# Fitting a nanobody to IscA

A histidine on one helix of the target sits between an aspartate and a phenylalanine, offering both a ring to pack against and nitrogens for hydrogen bonds. The protein is IscA, an iron-binding protein of Fe-S cluster assembly from a Chloroflexota bacterium, and our binder is a 118-residue nanobody. Every structure and binding effect described here is predicted by computation, not measured.

Target sequence: MVQITERASTELRRLLTDHFARPQQGVRLRLNDAGDLAMTIDVPHAGDSIIRRDNLPVLIVDGRLAARLAQRVLDYPAESGTGGGFSLRWRTSEQPQQ

Starting nanobody: QVQLVETGGGLVQAGGSLRLSCATSGFSFSSYLMGWYRQAPGKERELVASIINDGGTAYADSVKGRFTISRDNAKNTISLEMNSLKPDDTAVYYCNILLVSRDGGGNWGQGTQVTVSS

The predicted pose of the binder on its target:
Amino acid sequence: MVQITERASTELRRLLTDHFARPQQGVRLRLNDAGDLAMTIDVPHAGDSIIRRDNLPVLIVDGRLAARLAQRVLDYPAESGTGGGFSLRWRTSEQPQQ
Amino acid sequence: QVQLVETGGGLVQAGGSLRLSCATSGFSFSSYLMGWYRQAPGKERELVASIINDGGTAYADSVKGRFTISRDNAKNTISLEMNSLKPDDTAVYYCNILLVSRDGGGNWGQGTQVTVSS
Repeated sequence: MVQITERASTELRRLLTDHFARPQQGVRLRLNDAGDLAMTIDVPHAGDSIIRRDNLPVLIVDGRLAARLAQRVLDYPAESGTGGGFSLRWRTSEQPQQ
Repeated sequence: QVQLVETGGGLVQAGGSLRLSCATSGFSFSSYLMGWYRQAPGKERELVASIINDGGTAYADSVKGRFTISRDNAKNTISLEMNSLKPDDTAVYYCNILLVSRDGGGNWGQGTQVTVSS
């Protein structure tokens, strides 16, 4: 499962609150046709990986995408706020050698 | 192929109004959170308004009460009505889905310039 930072968790919960999400709704990550990681608001389905806070969904990723993101960290960098705030980085010890 | 085309920017005096439009193609418009972002010179791009498929909206504190996001699913467009404009609203405005940046990337249009003179 992808990891999230505390800042990302806070911003995901703010997004849900601002859009009046129901208690069982969380932010779902999915790949769009252009290959971008995009956000929707959805409920958990069977086979999803779910990050919860206070027993409520925050982040939802289907099992195949969760496996692809297992070495990544979802962050919301304070200094940048770049491109809408959320970014995906590698865990420090798992960064690929390019 | 995904396209995002922003229009409606211009020069306006403080207190004035503008309406921005975003034409989208190449993806399922109704499946995503959509938003308007802005980037002022020397600053990072920021989300100022977002809208979900069922019409629920959210705004940055700096624009609440002045800006209104709307969507037209038949035309695959979103709009931003901007009222009571301030010099601090001067920026290039971009529309997009709400993205997670992978390695600093993203699929962005050219944007539309909004300049508010005092």

Numbering runs sequentially along each chain rather than following an antibody scheme. Mutations are always in the binder, and each variant is built on the running best and compared with it.

At the start, the binder's CDR1 and CDR2 loops meet that histidine, His19. Its CDR3 makes backbone hydrogen bonds to two stretches of IscA, Leu37 to Met39 and Phe86 to Leu88.

## The CDR3 tip and the helix contact

We begin with Leu99Ile/Arg102Glu in CDR3. Leu99 rests on IscA's Asp36, while Arg102 touches its Leu88 and hydrogen-bonds to its Gly35 backbone. In predicted binding, this variant outperforms the starting design, and both mutations are kept. Ile99 now packs on IscA's Ala38, and Glu102 forms a salt bridge with its Arg72. Replacing a like charge with an opposite one plausibly helps, although the mutations are not separated.

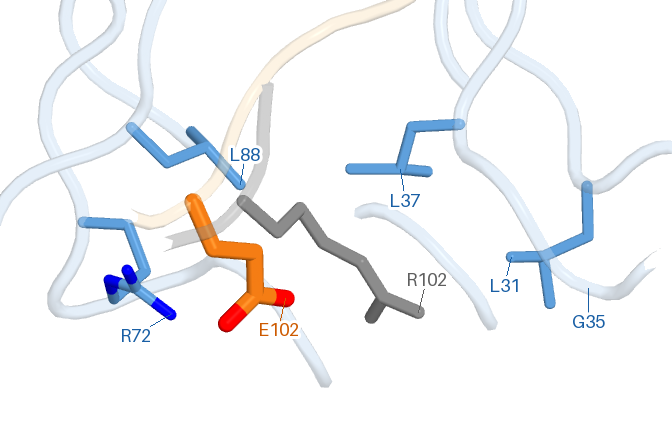
Arg102Glu near IscA's Gly35, Arg72 and Leu88, with the old side chain gray, the new one orange and target residues blue. Dashes in these pictures mark polar contacts in a single prediction; the text goes by what most predictions agree on, which may be fewer bonds.

Ala58, in CDR2, lies against IscA's His19 and Phe20. Swap in Ala58Val and the binder ends up stronger in the prediction, so valine stays. The pose shifts but the partners are the same, and the extra methyl groups probably fit the two rings more snugly.

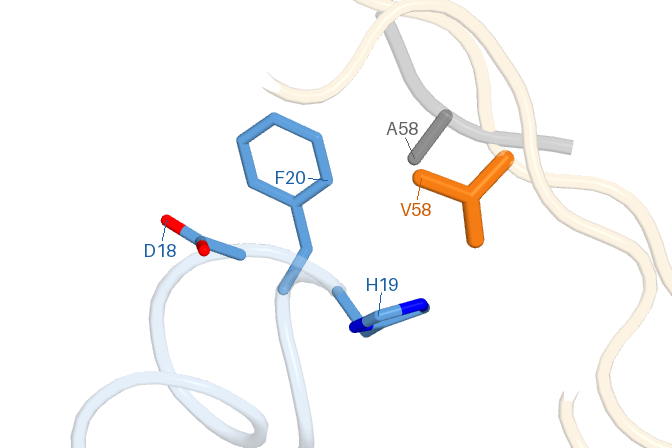
Ala58Val beside IscA's Asp18, His19 and Phe20.

Glu102Trp/Gly104Arg changes the salt-bridging glutamate and a CDR3 glycine that skims IscA's Gly84 to Ser87. It leaves the binder weaker by prediction. Trp102 packs on the target's Leu37, Leu69, Arg72 and Leu88, while Arg104 only grazes its Ser87. The binder's Asp103 takes over the salt bridge, yet this and the added packing apparently do not make up for the two substitutions.

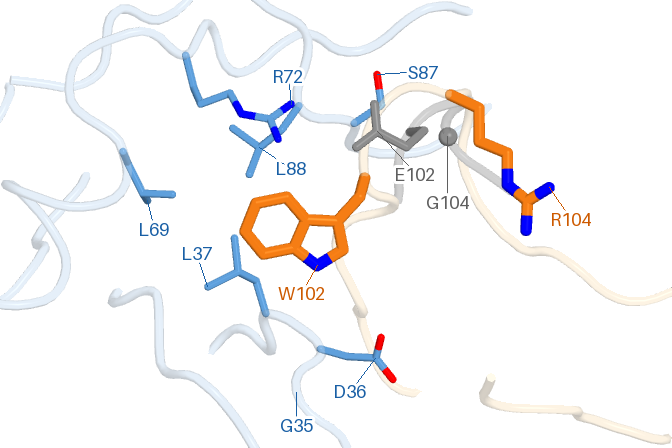
Glu102Trp/Gly104Arg with IscA's Leu37, Leu69, Arg72, Ser87 and Leu88.

Ser101 in CDR3 pairs its backbone with IscA's Phe86 and Leu88. As for Ser101Tyr, the binder is expected to bind about as well as before. Only the Leu88 pairing remains, and the ring finds no packing partner, which suggests that the main chain does the work here.

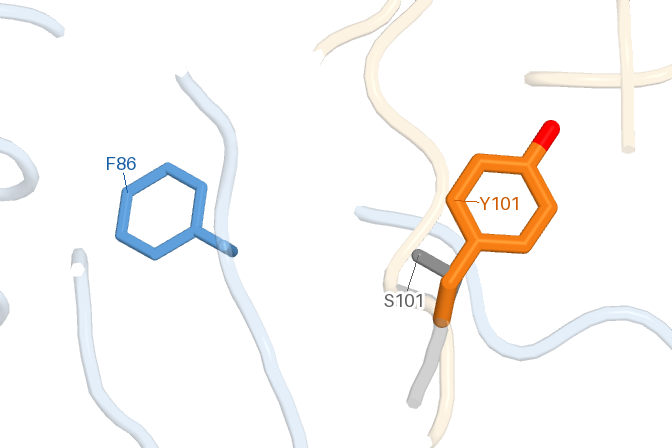
Ser101Tyr beside IscA's Phe86.

## Hydrophobic strands and their surroundings

In Ile52Leu/Val100Tyr, the CDR2 isoleucine brushes IscA's His19, Thr40 and Ile41. The CDR3 valine bonds to the target's Leu37 backbone and nestles among its Leu37, Leu74, Phe86, Ser87 and Leu88. The variant's predicted binding falls far below the running best. No reliable pose emerges. Tyrosine may be too large for the valine's space, though Leu52 could contribute.

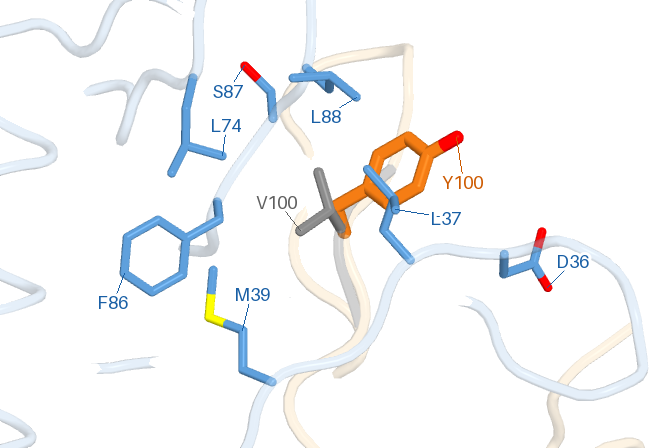
Val100Tyr with IscA's Leu37, Met39, Leu74, Phe86 and Leu88.

Tyr59 in CDR2 just reaches IscA's Phe20, and Asp103 in CDR3 just reaches its Pro77 and Ser87. With Tyr59Gln/Asp103Ser, the modelled binding ends up much like that of the running best. Both contacts remain faint, as suits peripheral positions, and the binder's Trp108 gains packing on target Thr82.

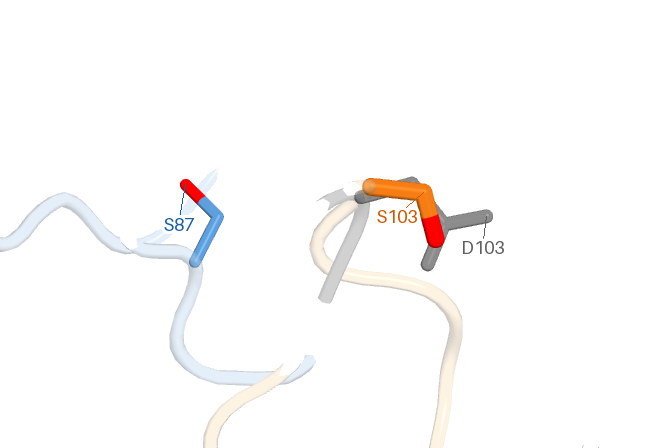
Asp103Ser beside IscA's Ser87.

Asn53His/Val100Arg alters a CDR2 residue glancing off IscA's Thr40, along with the valine in the hydrophobic cluster. It leaves the binder far weaker in the calculation, with no dependable pose. Burying a long, charged arginine among leucines and a phenylalanine is the likely problem, but His53 is not tested alone.

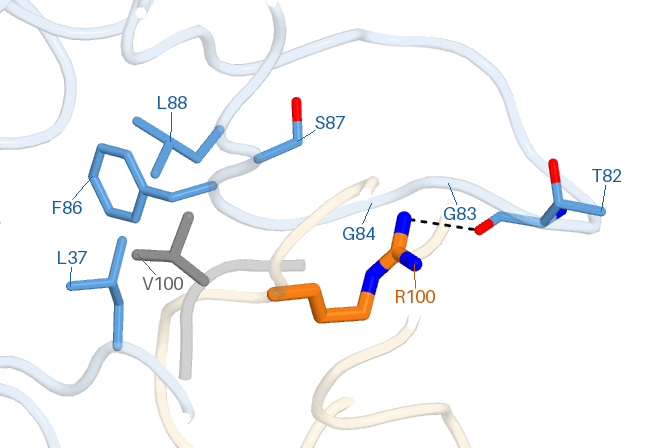
Val100Arg with IscA's Leu37, Phe86, Ser87 and Leu88.

Val58 covers IscA's His19 and Phe20, while Ile99 now lightly touches its Leu37, Ala38 and Phe86. As for Val58Lys/Ile99Gly, predicted binding ends up much worse. The pose moves, and Lys58 lies on the target's Asp18 and His19, leaving Phe20. Binder residues Leu47 and Ser50 lose their packing on that helix, despite new hydrogen bonds from Asn53. Lysine may suit the rings poorly, and glycine may loosen CDR3.

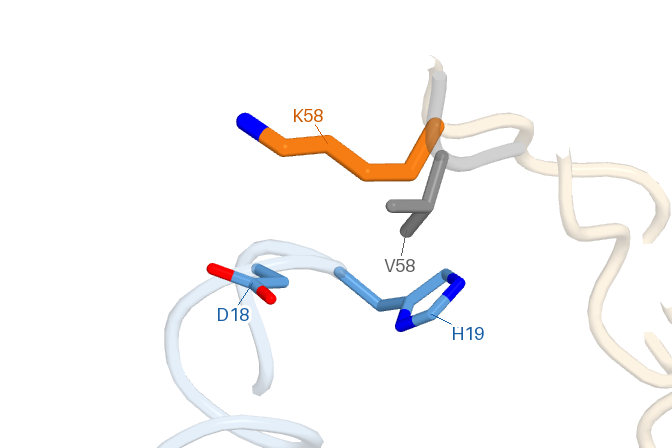
Val58Lys near IscA's Asp18 and His19, with the old binder laid onto the new pose.

## The glycine-rich loop and the arginine

Ser101Tyr/Gly106Ser combines the serine paired with IscA's Phe86 and Leu88 and a CDR3 glycine that has no steady contact. Its computed binding outperforms the running best, and both mutations carry forward. Tyr101 holds both backbone pairings, and Ser106 skims the target's Gly84 and Gly85. The binder's Asn107 gains a backbone bond to target Gly84, and its Trp108 a hydrogen bond to target Tyr76. Since Ser101Tyr alone was neutral, Ser106 or the combination may steady CDR3 against this loop.

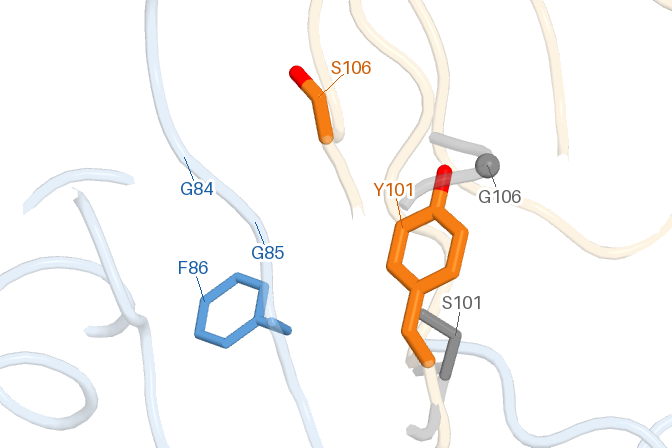
Ser101Tyr/Gly106Ser along IscA's Gly84, Gly85 and Phe86.

Tyr101Ser/Glu102Arg restores two starting residues, at the backbone pairing and at the bridge to IscA's Arg72. Swap these in and the expected result is a far weaker binder. Ser101 keeps its pairings, but Arg102 returns to the target's Gly35 backbone and the salt bridge is gone. The binder's Asn107 also releases the glycine-rich loop. The charge reversal is a likely cause, though losing tyrosine may matter too.

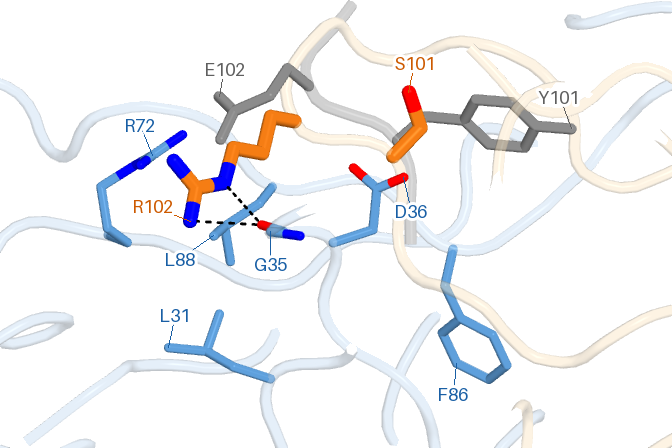
Tyr101Ser/Glu102Arg with IscA's Gly35, Arg72, Phe86 and Leu88.

## CDR1 and CDR2

Tyr32 in CDR1 packs on IscA's Ala38, and Asp103 grazes its Ser87. Tyr32Leu/Asp103Trp leaves the binder about equally good by prediction. Leu32 keeps the Ala38 contact, so a ring seems unnecessary there, while Trp103 finds no steady partner. New CDR1 contacts with the target's Asn32 and Asp36 bring no net gain.

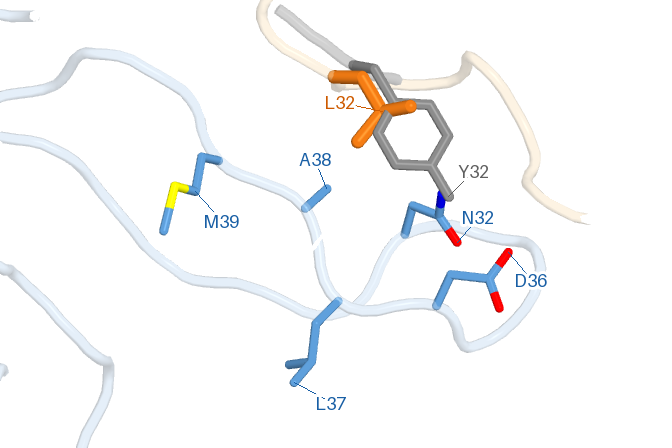
Tyr32Leu among IscA's Asn32, Asp36, Ala38 and Met39.

Neither Ser30 in CDR1 nor Gly56 in CDR2 has a stable target contact. As for Ser30Lys/Gly56Arg, the binder is predicted to bind worse. The new side chains find no partners either, and the binder's Trp108 loses a hydrogen bond to IscA's Gly83 backbone. Local contacts do not explain the decline.

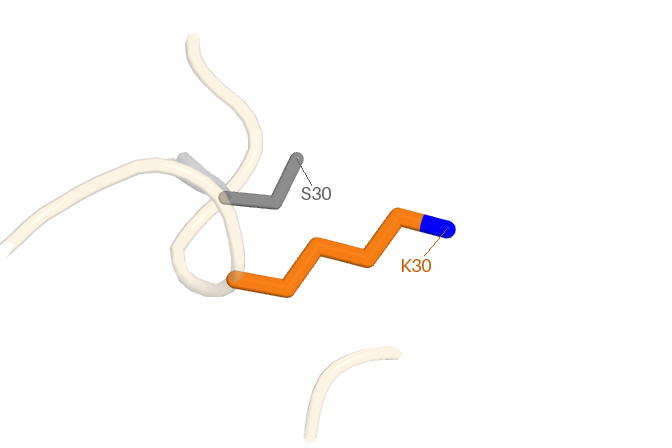
Ser30Lys, with no target residue close enough to draw.

Ser28Thr/Ser50Thr changes a CDR1 serine without steady contacts and a CDR2 serine that both packs on and hydrogen-bonds to IscA's His19. Modelled binding underperforms the running best by a wide margin, and no trustworthy pose is found. An added methyl at position 50 may crowd the histidine, although Thr28 cannot be excluded.

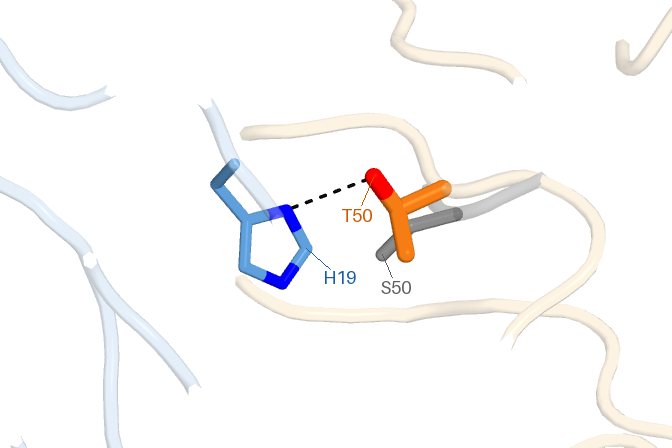
Ser50Thr beside IscA's His19.

Ser30Lys now comes alone, at a position with no steady partner. Swap it in and predicted binding matches the running best. The lysine merely brushes IscA's Asn32. This points to Gly56Arg, alone or in combination, as the source of the earlier decline.

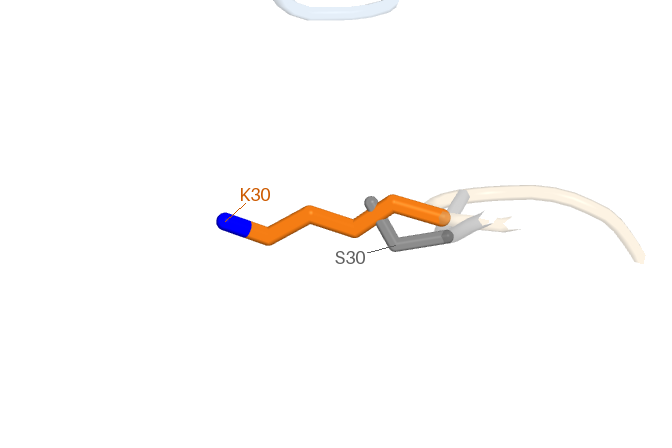
Ser30Lys on its own, with no target residue near enough to be shown.

Ser31 in CDR1 packs on IscA's Asn32, and Asp103 still grazes its Ser87. Ser31Gly/Asp103Asn leaves the binder stronger in the prediction, and both mutations are kept. The Gly31 backbone hydrogen-bonds to target Arg30, while Asn103 remains marginal. The backbones of binder residues Ser30, Ile52 and Tyr101 gain bonds to IscA's Asn32, Thr40 and Ser87, respectively. Glycine may let CDR1 settle closer, though its effect is not isolated.

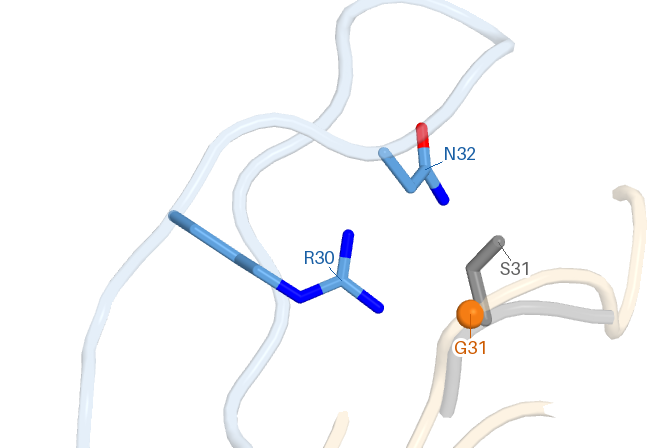
Ser31Gly beside IscA's Arg30 and Asn32.

## Backbone contacts along the loops

Val100 now packs on IscA's Leu37 and Met39. Asn107, in CDR3, lies on the target's Gly85 and bonds to its Gly84 and Phe86 backbones. With Val100Leu/Asn107Trp, the binder ends up binding far worse in the model. Leu100 additionally reaches target Leu74 and Phe86, but Trp107 only skims Gly84. Bonds from the binder's Tyr37 to target Asp18 and its Ile52 to target Thr40 also vanish. Extra packing apparently cannot replace these hydrogen bonds.

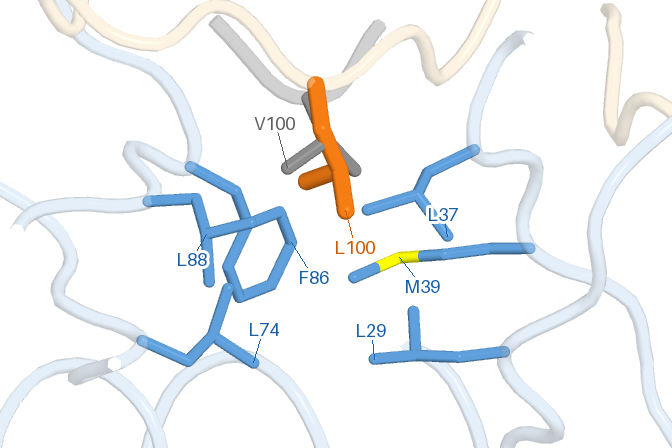
Val100Leu among IscA's Leu37, Met39, Leu74 and Phe86.

Asn107Pro changes that loop-binding asparagine alone. Its predicted binding falls far short of the running best. Proline packs on IscA's Gly84 and Gly85, but both hydrogen bonds disappear, and distant contacts rearrange. Proline has neither a backbone NH nor a side-chain amide, which probably explains the loss.

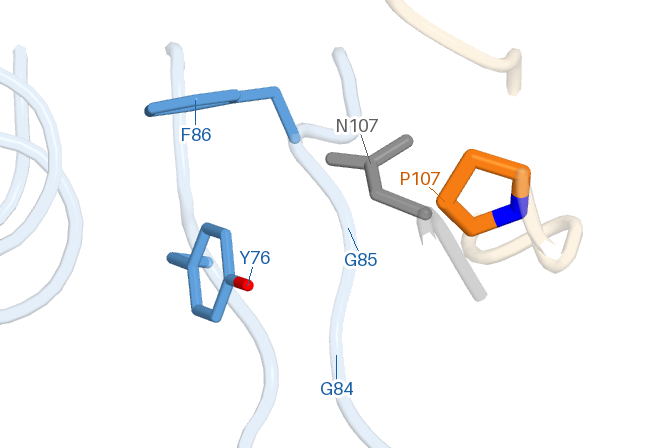
Asn107Pro with IscA's Tyr76, Gly84, Gly85 and Phe86.

Gly31 bonds to IscA's Arg30, and the Tyr101 backbone to its Phe86, Ser87 and Leu88. Swap in Gly31Ser/Tyr101Ile and the computed binding is much weaker. Ser31 only grazes Arg30, and Ile101 keeps two pairings but loses Ser87. The binder's Ser30, Tyr37 and Ile52 also lose hydrogen bonds, though other contacts form. This fits a role for glycine at 31, but isoleucine may share the blame.

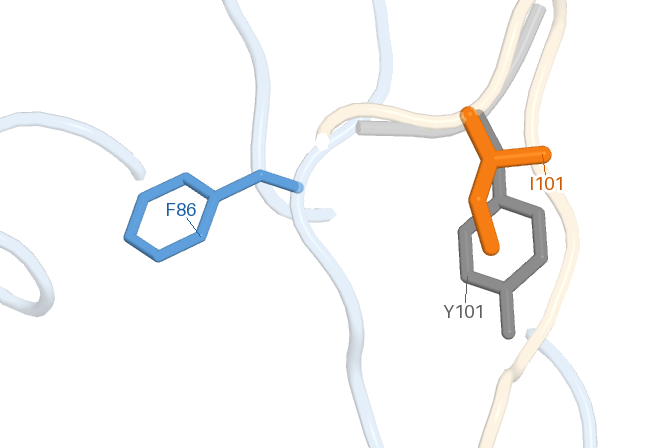
Tyr101Ile beside IscA's Phe86.

Val100Pro/Tyr101Phe alters the valine on IscA's Leu37 and Met39 and the tyrosine along its Phe86 to Leu88. It leaves the binder far weaker by prediction. Pro100 keeps the packing and Phe101 both pairings, but the bonds to target Ser87 and Thr40 go, while the binder's Asn53 gains contacts. Proline may distort CDR3, although the missing hydroxyl is not tested separately.

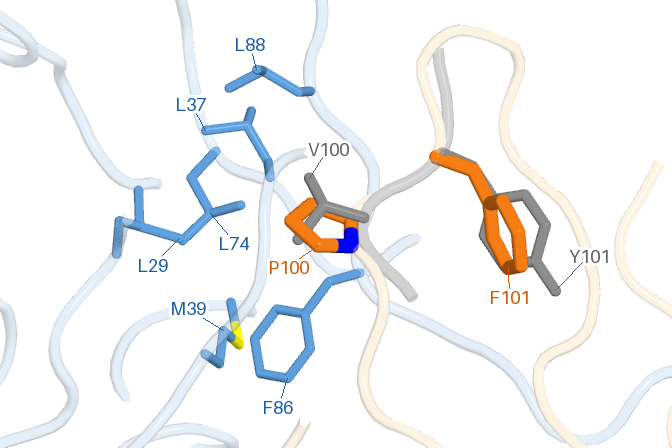
Val100Pro/Tyr101Phe with IscA's Leu37, Met39, Phe86 and Leu88.

## What the site asks of a binder

The best design overall carries Ser31Gly/Ala58Val/Leu99Ile/Ser101Tyr/Arg102Glu/Asp103Asn/Gly106Ser. It has a confidently modelled interface and is predicted to bind far better than the start.

Final nanobody: QVQLVETGGGLVQAGGSLRLSCATSGFSFSGYLMGWYRQAPGKERELVASIINDGGTVYADSVKGRFTISRDNAKNTISLEMNSLKPDDTAVYYCNILIVYENGGSNWGQGTQVTVSS

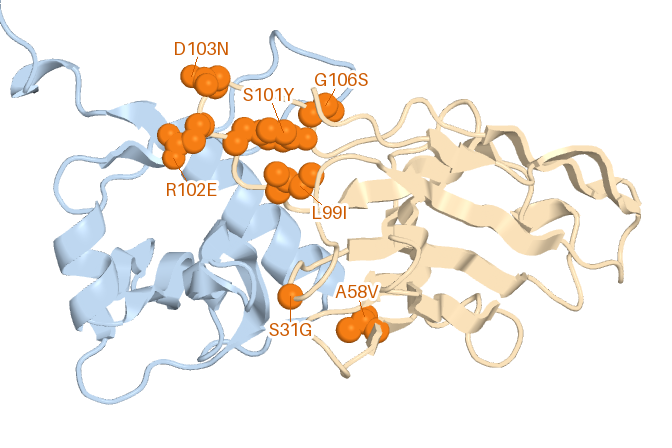
The final complex, with the target pale blue, the binder pale orange and side chains that differ from the start as orange spheres.

At IscA's His19 and Phe20, the predictions favor compact binder residues: serine at 50 for the hydrogen bond and valine at 58 for packing. The binder's Leu33, Leu98 and Val100 supply hydrophobic contact around target Leu15, Leu37 and Met39. Opposite target Arg72, they favor glutamate at 102.

They also favor main-chain hydrogen bonding, with Gly31 facing IscA's Arg30, Tyr101 along its Phe86 to Leu88, and Asn107, preceded by Ser106, holding its glycine-rich loop. Binder positions 30, 32, 59 and 103 appear more tolerant.

The clearest mutation to avoid is proline at 107. On the evidence of paired mutations, the predictions also disfavor bulk, charge or proline at 100, arginine at 56 or 102, lysine at 58, and even a slightly larger residue at 50.